An arginine on a β-strand of the target, a bacterial ribosomal subunit interface protein, is the most distinctive residue of this site, offering a binder both a positive charge and a long aliphatic stem. Nearby lie a leucine, an isoleucine and several glutamates. The binder is a nanobody, numbered sequentially along its chain rather than by an antibody scheme. All structures here are modeled, so every effect on binding is a prediction and not a measurement.

Target sequence: MEITFFHKNLTKAEESSFVEYVETKREMITNLLKTFPENATLMRANIEKFEKHDAYEVELAVIMPTKQVVAKEASHMITKAVDLAKDRLVSQIKKHIALMRRERKHKSVRERKEVGIKEEVLF

Starting design: EVQLVESGGGLVQPGGSLTLSCAASGFTFSTYIMAWYRQAPGKKRELVAAITPNGKAVYMDSVKGRFTISRDNAKNSVYLQMNSLRAEDTAVYYCAREGEGTLRFDSWGQGTLVTVSS

Backbone model:
């Protein structure tokens, strides 16, 4: 999975910290997306510093072949803002994948009923 | 000011091909993720394909294997090669730029109509 980065109003040190910390999340997010072909997903990582509030706003986004998901969070710490955005992003990815699996399972049960085999419907 | 101008739409028979072009101006084109969207009558606008500054492309399932997105950073242009066109590909096609590096596409062209029919 390719991760592309964008930053605004950060020093070089802050930018490096952001990129390095997001990279520590790559393996976990890639594993969530492994139901898709290896080169079929894209992630964007964006950070902006608001000097007046001494805060960082982080936005993480993923394009999947079936859906786009986006999560935005803010904190006084780069790592905390990333963690908050990552947790929200991961929750959305898990929800989407679970819905996809439920829809496939529901369709499969419907097809068996059409051939006259009764089976319990799972939701 | 951001300007995106689509061209290349038209009437084509099923199984035919078209190339859409998008001319971009008013921003540093080479740093933004670009996309093609489409909107069929009575439907929501949907993502078709996206391309990164480095030329990495991702596709929605409905067009994978038939459509190819590309970009030319020297010409500030995005292209959509559409092959094996089907009736369900009939739509207005929009070139889009991501907002603030966010994958939220908030700058749009006027669109170019593609009609696939006998």
């Amino acid at each position: 999975m390719e991760i592309t980065f964008f930053h605004k109003n950060l020093t070089k040190a802050e930018e490096s910290s952001f990129v390095e910390y997001v990279e520590t999340k790559r393996e976990m997010i890639t594993n969530l997306l492994k139901t898709f072909p290896e080169n079929a997903t894209l992630m964007r990582a964006n950070i902006e510093k608001f000097e007046k509030h001494d805060a960082y706003e982080v936005e993480l986004a993923v394009i999947m072949p079936t859906k786009q998901v986006v999560a935005k969070e803010a904190s006084h710490m780069i790592t905390k803002a990333v963690d908050l955005a990552k947790d929200r992003l991961v929750s959305q990815i898990k929800k989407h994948i679970a819905l996809m699996r439920r829809e496939r399972k529901h369709k499969s049960v419907r097809e068996r009923k059409e051939v006259g085999i009764k089976e319990e419907v799972l939701f | 000011e951001v300007q995106l101008v689509e061209s290349g739409g038209g009437l084509v028979q099923p199984g035919g091909s078209l190339t859409l072009s998008c001319a971009a101006s008013g921003f540093t084109f080479s740093t933004y993720i670009m996309a093609w969207y489409r909107q069929a009558p009575g439907k929501k606008r949907e993502l078709v394909a996206a391309i990164t500054p480095n030329g990495k492309a991702v596709y929605m399932d409905s067009v994978k294997g038939r459509f190819t997105i590309s970009r030319d950073n020297a010409k500030n242009s995005v292209y959509l090669q559409m092959n094996s066109l089907r009736a369900e590909d009939t739509a207005v096609y929009y070139c889009a730029r991501e907002g603030e590096g966010t994958l939220r596409f908030d700058s749009w062209g006027q669109g170019t109509l593609v009609t696939v029919s006998s």

At the start, that arginine, target Arg44, forms a salt bridge with binder Glu98 and touches binder Ile33 and Leu103. The binder's CDR2 covers target Leu42, while its framework meets target Ile63, Pro65 and Gln68. A script picks the changes, and each trial is built on the running best.

For the trial 1 variant, p.Ile33Asp with p.Val58Thr and p.Thr102Asp, predicted affinity falls far below that of the starting design. In the unchanged binder, Ile33 of CDR1 lies against target Arg44, Val58 of CDR2 against target Thr41, Leu42 and Ile63, and Thr102 of CDR3 against target Glu59. The variant has no reliable pose, so causes are inferred: a hydroxyl may suit the nonpolar patch poorly, and Asp102 may be repelled by the glutamate.

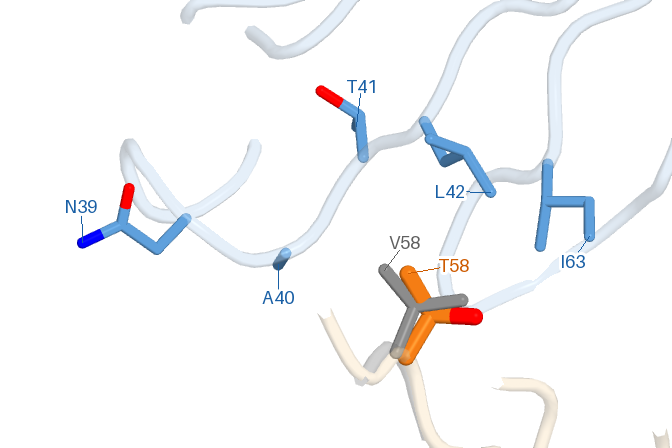
Binder p.Val58Thr is laid onto the earlier pose near target Thr41, Leu42 and Ile63, with the old side chain gray, the new one orange and target residues blue. Only one of the repeated predictions is pictured each time, with dashes for its possible hydrogen bonds; the text follows the consensus of the predictions, so the two can differ.

In trial 2, it seems that p.Glu98Asp and p.Arg104Glu, placed in the running best, are unfavorable to predicted binding. Both original CDR3 residues form salt bridges, binder Glu98 with target Arg44 and binder Arg104 with target Glu59. Reversing the charge at 104 could relieve repulsion from target Lys72, but it would also set acid against acid. The variant's placement is uncertain, and neither change can be singled out.

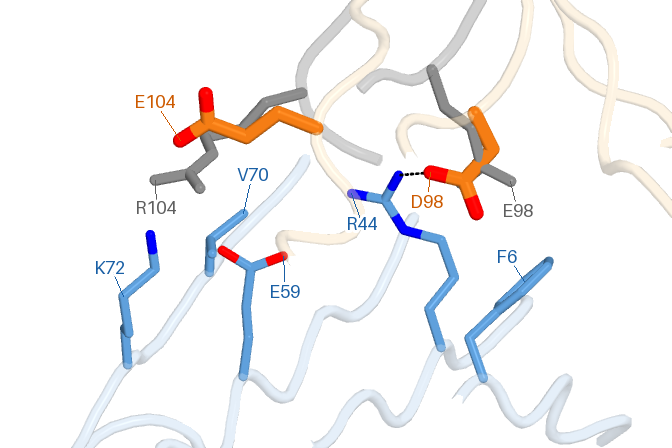
Binder p.Arg104Glu and p.Glu98Asp are shown with target Arg44, Glu59 and Lys72.

With p.Ile33Ala, p.Lys56Arg and p.Leu103Pro, the trial 3 binder is expected to hold the target far less avidly. Binder Leu103 rests on target Arg44, Ala61 and Ile63 and makes a backbone hydrogen bond to target Gln68. Proline has less reach and no amide hydrogen, while alanine at 33 offers the target arginine less surface. The swap at 56, beside target Glu2 in CDR2's part of the site, keeps its charge. Lost packing is plausible, though no dependable pose confirms it.

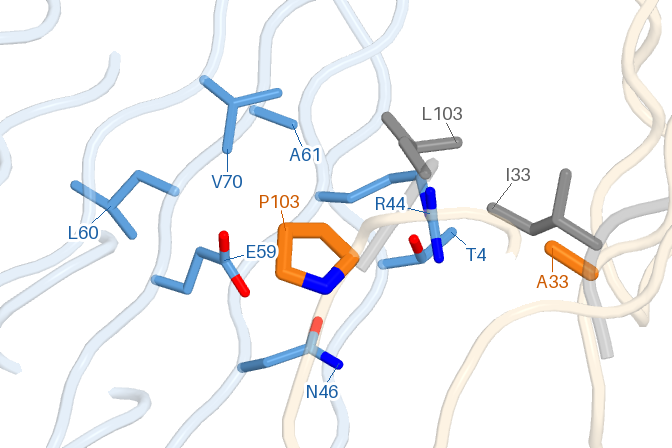
Binder p.Leu103Pro and p.Ile33Ala are shown with target Arg44, Glu59 and Ala61.

Trial 4 logs p.Thr52Val and p.Leu103Pro, with predicted affinity greatly worsened. Binder Thr52 in CDR2 sits against target Thr4 and Leu42, and valine keeps its shape while dropping its hydroxyl. Proline again removes the leucine that reaches across the target's strands in this pose. That looks like the bigger disturbance, but the model cannot settle the complex.

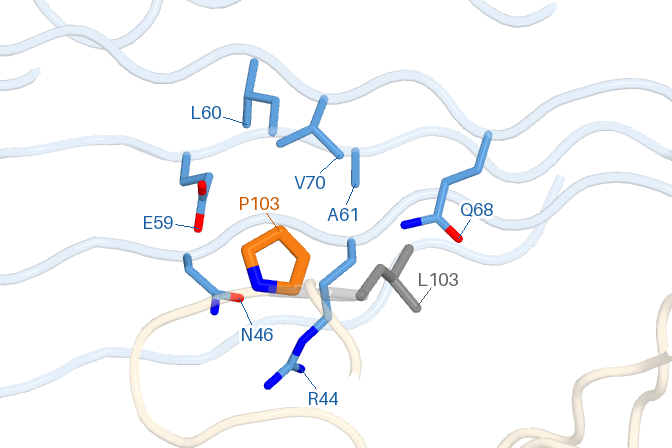
Binder p.Leu103Pro is shown with target Arg44, Ala61 and Gln68.

For the trial 5 variant, p.Thr52Arg with p.Tyr59Val and p.Leu103Gln, computed affinity relative to the running best falls steeply. Arginine would put a long cation where the small binder Thr52 meets target Thr4 and Leu42, and glutamine would make the contact with target Ala61 and Ile63 polar. Binder Tyr59 only grazes target Pro65. Without a trustworthy pose, crowding and lost nonpolar contact remain conjectures.

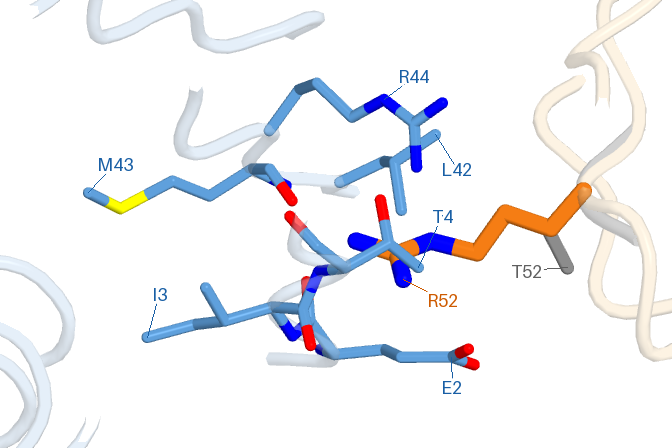
Binder p.Thr52Arg is laid onto the earlier pose near target Thr4, Leu42 and Arg44.

In trial 6, p.Ala50Thr and p.Arg104Tyr seem strongly unfavorable to modeled binding. Binder Ala50 in CDR2 just reaches target Ile63, and a branched replacement may not fit there. Tyrosine at 104 cannot keep the salt bridge to target Glu59. The variant's own contacts are unresolved, but as in trial 2, a setback accompanies the removal of binder Arg104.

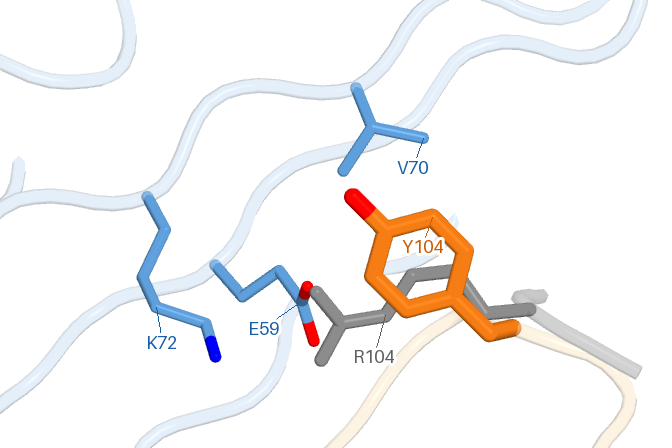
Binder p.Arg104Tyr is shown with target Glu59, Val70 and Lys72.

With p.Ile33Tyr and p.Thr52Asn in trial 7, the prediction is that the binder may well bind far less avidly. Binder Ile33 and Thr52 are compact, β-branched residues lying over target Arg44, Thr4 and Leu42. A bulky ring and a more polar amide could each spoil that fit, although no firm placement emerges to show it.

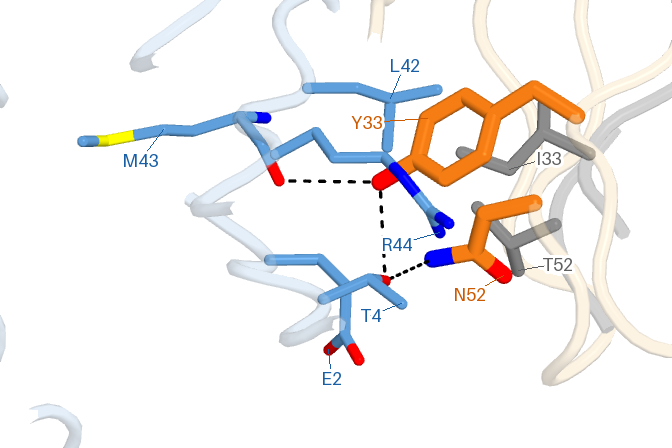
Binder p.Ile33Tyr and p.Thr52Asn are shown with target Thr4, Leu42 and Arg44.

Trial 8 logs p.Lys56Arg and p.Leu103Pro, and expected affinity is much worse. This is trial 3 with binder Ile33 left intact, so the alanine is not needed for a large loss. Because arginine preserves the positive charge beside target Glu2, suspicion falls on losing the contacts of binder Leu103 with target Arg44, Ala61 and Ile63. Still, proline is not tested alone, and the pose is again uncertain.

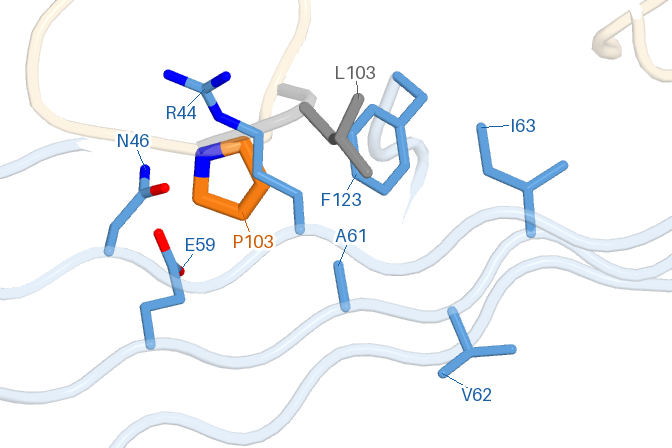
Binder p.Leu103Pro is shown with target Arg44, Ala61 and Ile63.

For the trial 9 variant, p.Glu98Asp with p.Gly99Leu, predicted affinity rises, and it becomes the running best. The shorter binder Asp98 keeps the salt bridge to target Arg44. Binder Gly99 has no steady partner, whereas Leu99 settles on target Ile63, a natural pairing of aliphatic side chains. The pose also shifts: binder Glu100 moves its backbone hydrogen bond from target Asn46 to Gln68, and binder Leu103 leaves target Arg44 and Ala61. The new nonpolar contact is a likely contributor, but the changes share the credit.

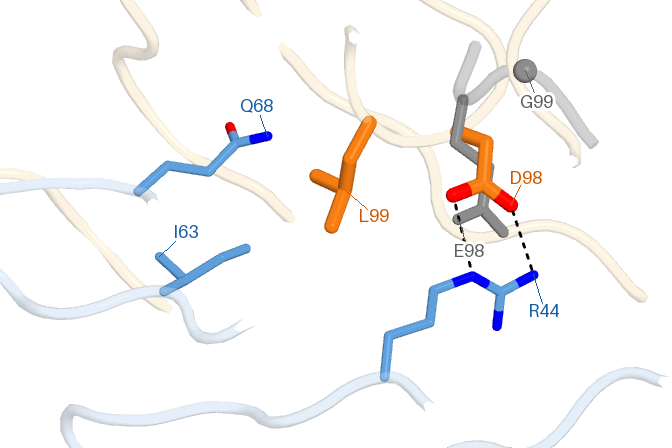
Binder p.Glu98Asp and p.Gly99Leu are shown with target Arg44, Ile63 and Gln68.

In trial 10, it seems that p.Ile33Met, p.Lys56Phe and p.Asp98Glu are together unfavorable to computed binding. Binder Met33 touches target Leu42 in place of Arg44. Binder Phe56 keeps the lysine's contacts with target Glu2 and Asn39 and adds Leu42, but gives up a hydrogen bond to the backbone of target Thr41. Binder Glu98 still pairs with the arginine, yet the pose moves. Binder Leu103 regains target Arg44 and Ala61, while binder Leu47 and Leu99 lose target Ile63 and binder Tyr37 loses its hydrogen bond to target Gln68. The longer acid may hold the binder in a position that suits Leu99 poorly.

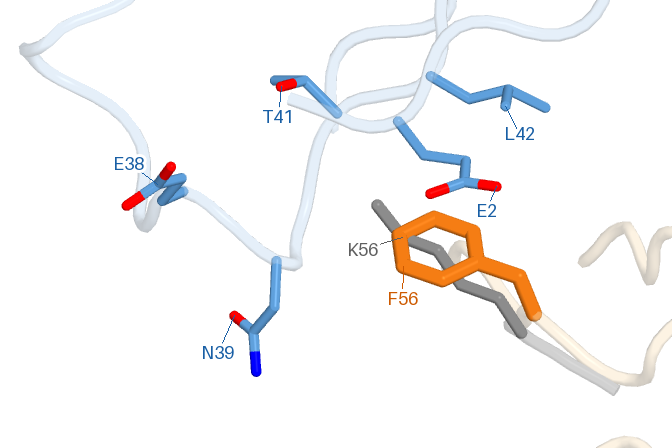
Binder p.Lys56Phe is shown with target Glu2, Asn39, Thr41 and Leu42.

With p.Asn54Gly, p.Lys56Thr and p.Leu99Glu, the trial 11 binder is predicted to bind much less avidly. Binder Asn54 in CDR2 merely brushes target Glu2. Threonine at 56 is probably too short to replace the lysine's bond to target Thr41, and glutamate at 99 would press a charge against target Ile63. Either could be costly, but the model offers no credible pose to judge from.

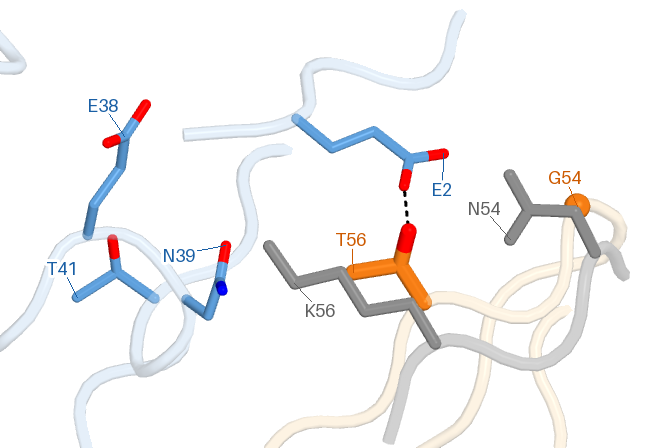
Binder p.Lys56Thr and p.Asn54Gly are shown with target Glu2, Asn39 and Thr41.

Trial 12 logs p.Val58Leu and p.Arg104Leu, with modeled affinity sharply worsened. Binder Val58 fits against target Leu42 and Ile63, where leucine may be too large despite being nonpolar. Binder Arg104 now lies on target Phe6, close to the like charge of target Arg44, so removing its charge might have been expected to help. The old contacts do not readily explain a loss this large, and the new ones cannot be assigned.

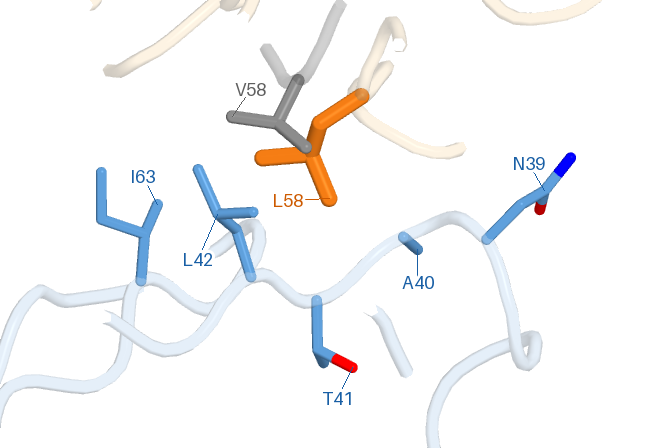
Binder p.Val58Leu is shown with target Thr41, Leu42 and Ile63.

For the trial 13 variant, p.Ile33Met with p.Lys56Phe and p.Gly101Asn, predicted affinity rises, and all three changes carry forward. Binder Met33 now spans target Leu42 and Arg44, and binder Phe56 again trades the lysine's hydrogen bond for contact with target Leu42. Binder Asn101, like the glycine, only skims target Glu59 and Val70. Elsewhere, binder Thr52 picks up target Thr4, and binder Leu103 picks up target Glu57. Fuller cover of the target leucine is a plausible benefit. However, trial 10 has the same Met33 and Phe56, so the different outcome lies with keeping Asp98, adding Asn101, or both.

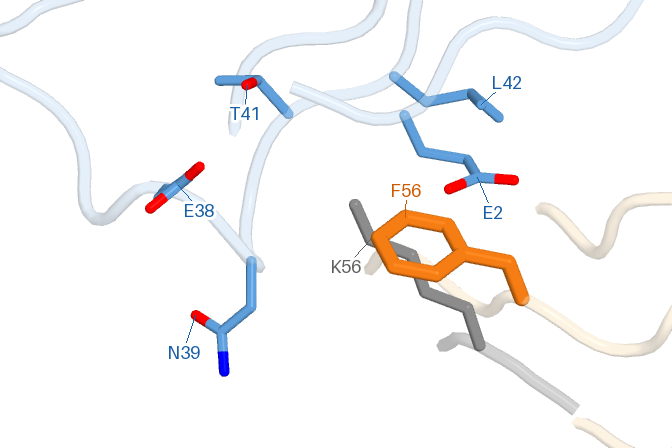
Binder p.Lys56Phe is shown among target Glu2, Glu38, Asn39 and Leu42.

In trial 14, p.Glu100Asp and p.Leu103Pro seem favorable to predicted binding, and both join the running best. Binder Asp100 loses the backbone hydrogen bond to target Gln68. Binder Leu103 by now lies against target Glu57, Glu59 and Lys72, with a backbone bond to Glu59, whereas Pro103 retains only a glancing contact with the lysine. Binder Thr102 also leaves target Val70. These losses do not explain the gain. Proline may stiffen CDR3 in a useful shape, and the leucine may be more dispensable among charged residues than it is in the starting pose, where every proline variant fares badly.

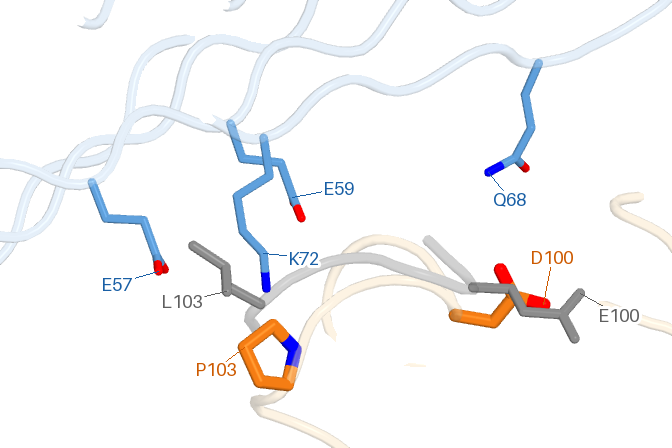
Binder p.Leu103Pro and p.Glu100Asp are shown with target Glu57, Glu59, Gln68 and Lys72.

With p.Phe56Arg and p.Asn101Gly in trial 15, the binder may well bind less avidly, as modeled. Binder Arg56 gains a salt bridge with target Glu2 and a hydrogen bond to the backbone of target Asn39, but lacks the ring's contact with target Leu42. Glycine removes the contact that binder Asn101 now has with target Val70, and binder Val58 slips off target Thr41. The added polar bonds apparently do not repay the lost packing, perhaps because they compete with water.

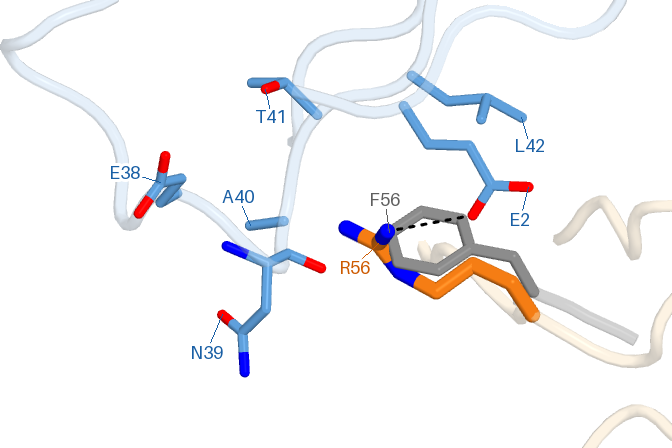
Binder p.Phe56Arg is shown with target Glu2, Asn39 and Leu42.

Trial 16 logs p.Phe56Asn, p.Leu99Asp and p.Thr102Arg, with computed affinity far worse. Binder Asn56 hydrogen-bonds to target Glu2, as binder Thr52 and Asn54 now do, but it leaves target Asn39 and Leu42. Binder Asp99 meets target Phe6 instead of Ile63. Binder Arg102 finds no steady partner, whereas the threonine lightly touches target Arg44 and Glu59. Once more, hydrogen bonds appear a poor substitute for nonpolar contact.

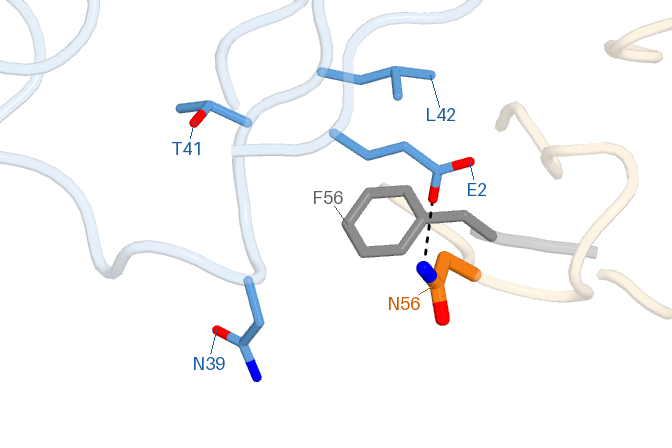
Binder p.Phe56Asn is shown with target Glu2, Asn39, Thr41 and Leu42.

The best design overall comes from trial 14 and is predicted to bind far better than the start, with a confidently modeled interface. It carries p.Ile33Met, p.Lys56Phe, p.Glu98Asp, p.Gly99Leu, p.Glu100Asp, p.Gly101Asn and p.Leu103Pro.

Final design: EVQLVESGGGLVQPGGSLTLSCAASGFTFSTYMMAWYRQAPGKKRELVAAITPNGFAVYMDSVKGRFTISRDNAKNSVYLQMNSLRAEDTAVYYCARDLDNTPRFDSWGQGTLVTVSS

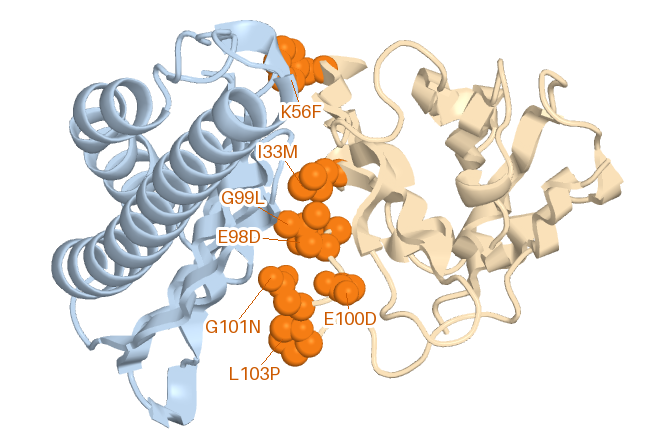
The whole final complex shows the target in pale blue and the binder in pale orange, with side chains that differ from the start as orange spheres.

The predictions favor a binder that pairs target Arg44 with an acid and covers the neighboring nonpolar surface. Alongside Leu99, the favored acid is the short binder Asp98, which also hydrogen-bonds to target Asn46, while binder Met33 lies against the arginine. Target Ile63 takes aliphatic side chains from binder Leu47, Val58 and Leu99, and target Leu42 takes the ring of binder Phe56 along with the compact Thr52 and Val58. Around these, binder Tyr32 meets target Phe6, binder Asn101 meets target Val70, binder Tyr37 bonds to target Gln68, and binder Met60 and Asp61 hold target Pro65.

Since every change is tested in company, preferences at single positions remain inferences. The predictions disfavor designs with an acid at binder position 99, a polar replacement for Phe56, or any of the tested substitutions at Thr52, Val58 and Arg104. They favor proline at 103 only in a design where the leucine has already left target Ala61 and Ile63. Above all, they favor keeping target Leu42 and Ile63 covered over adding polar bonds to target Glu2.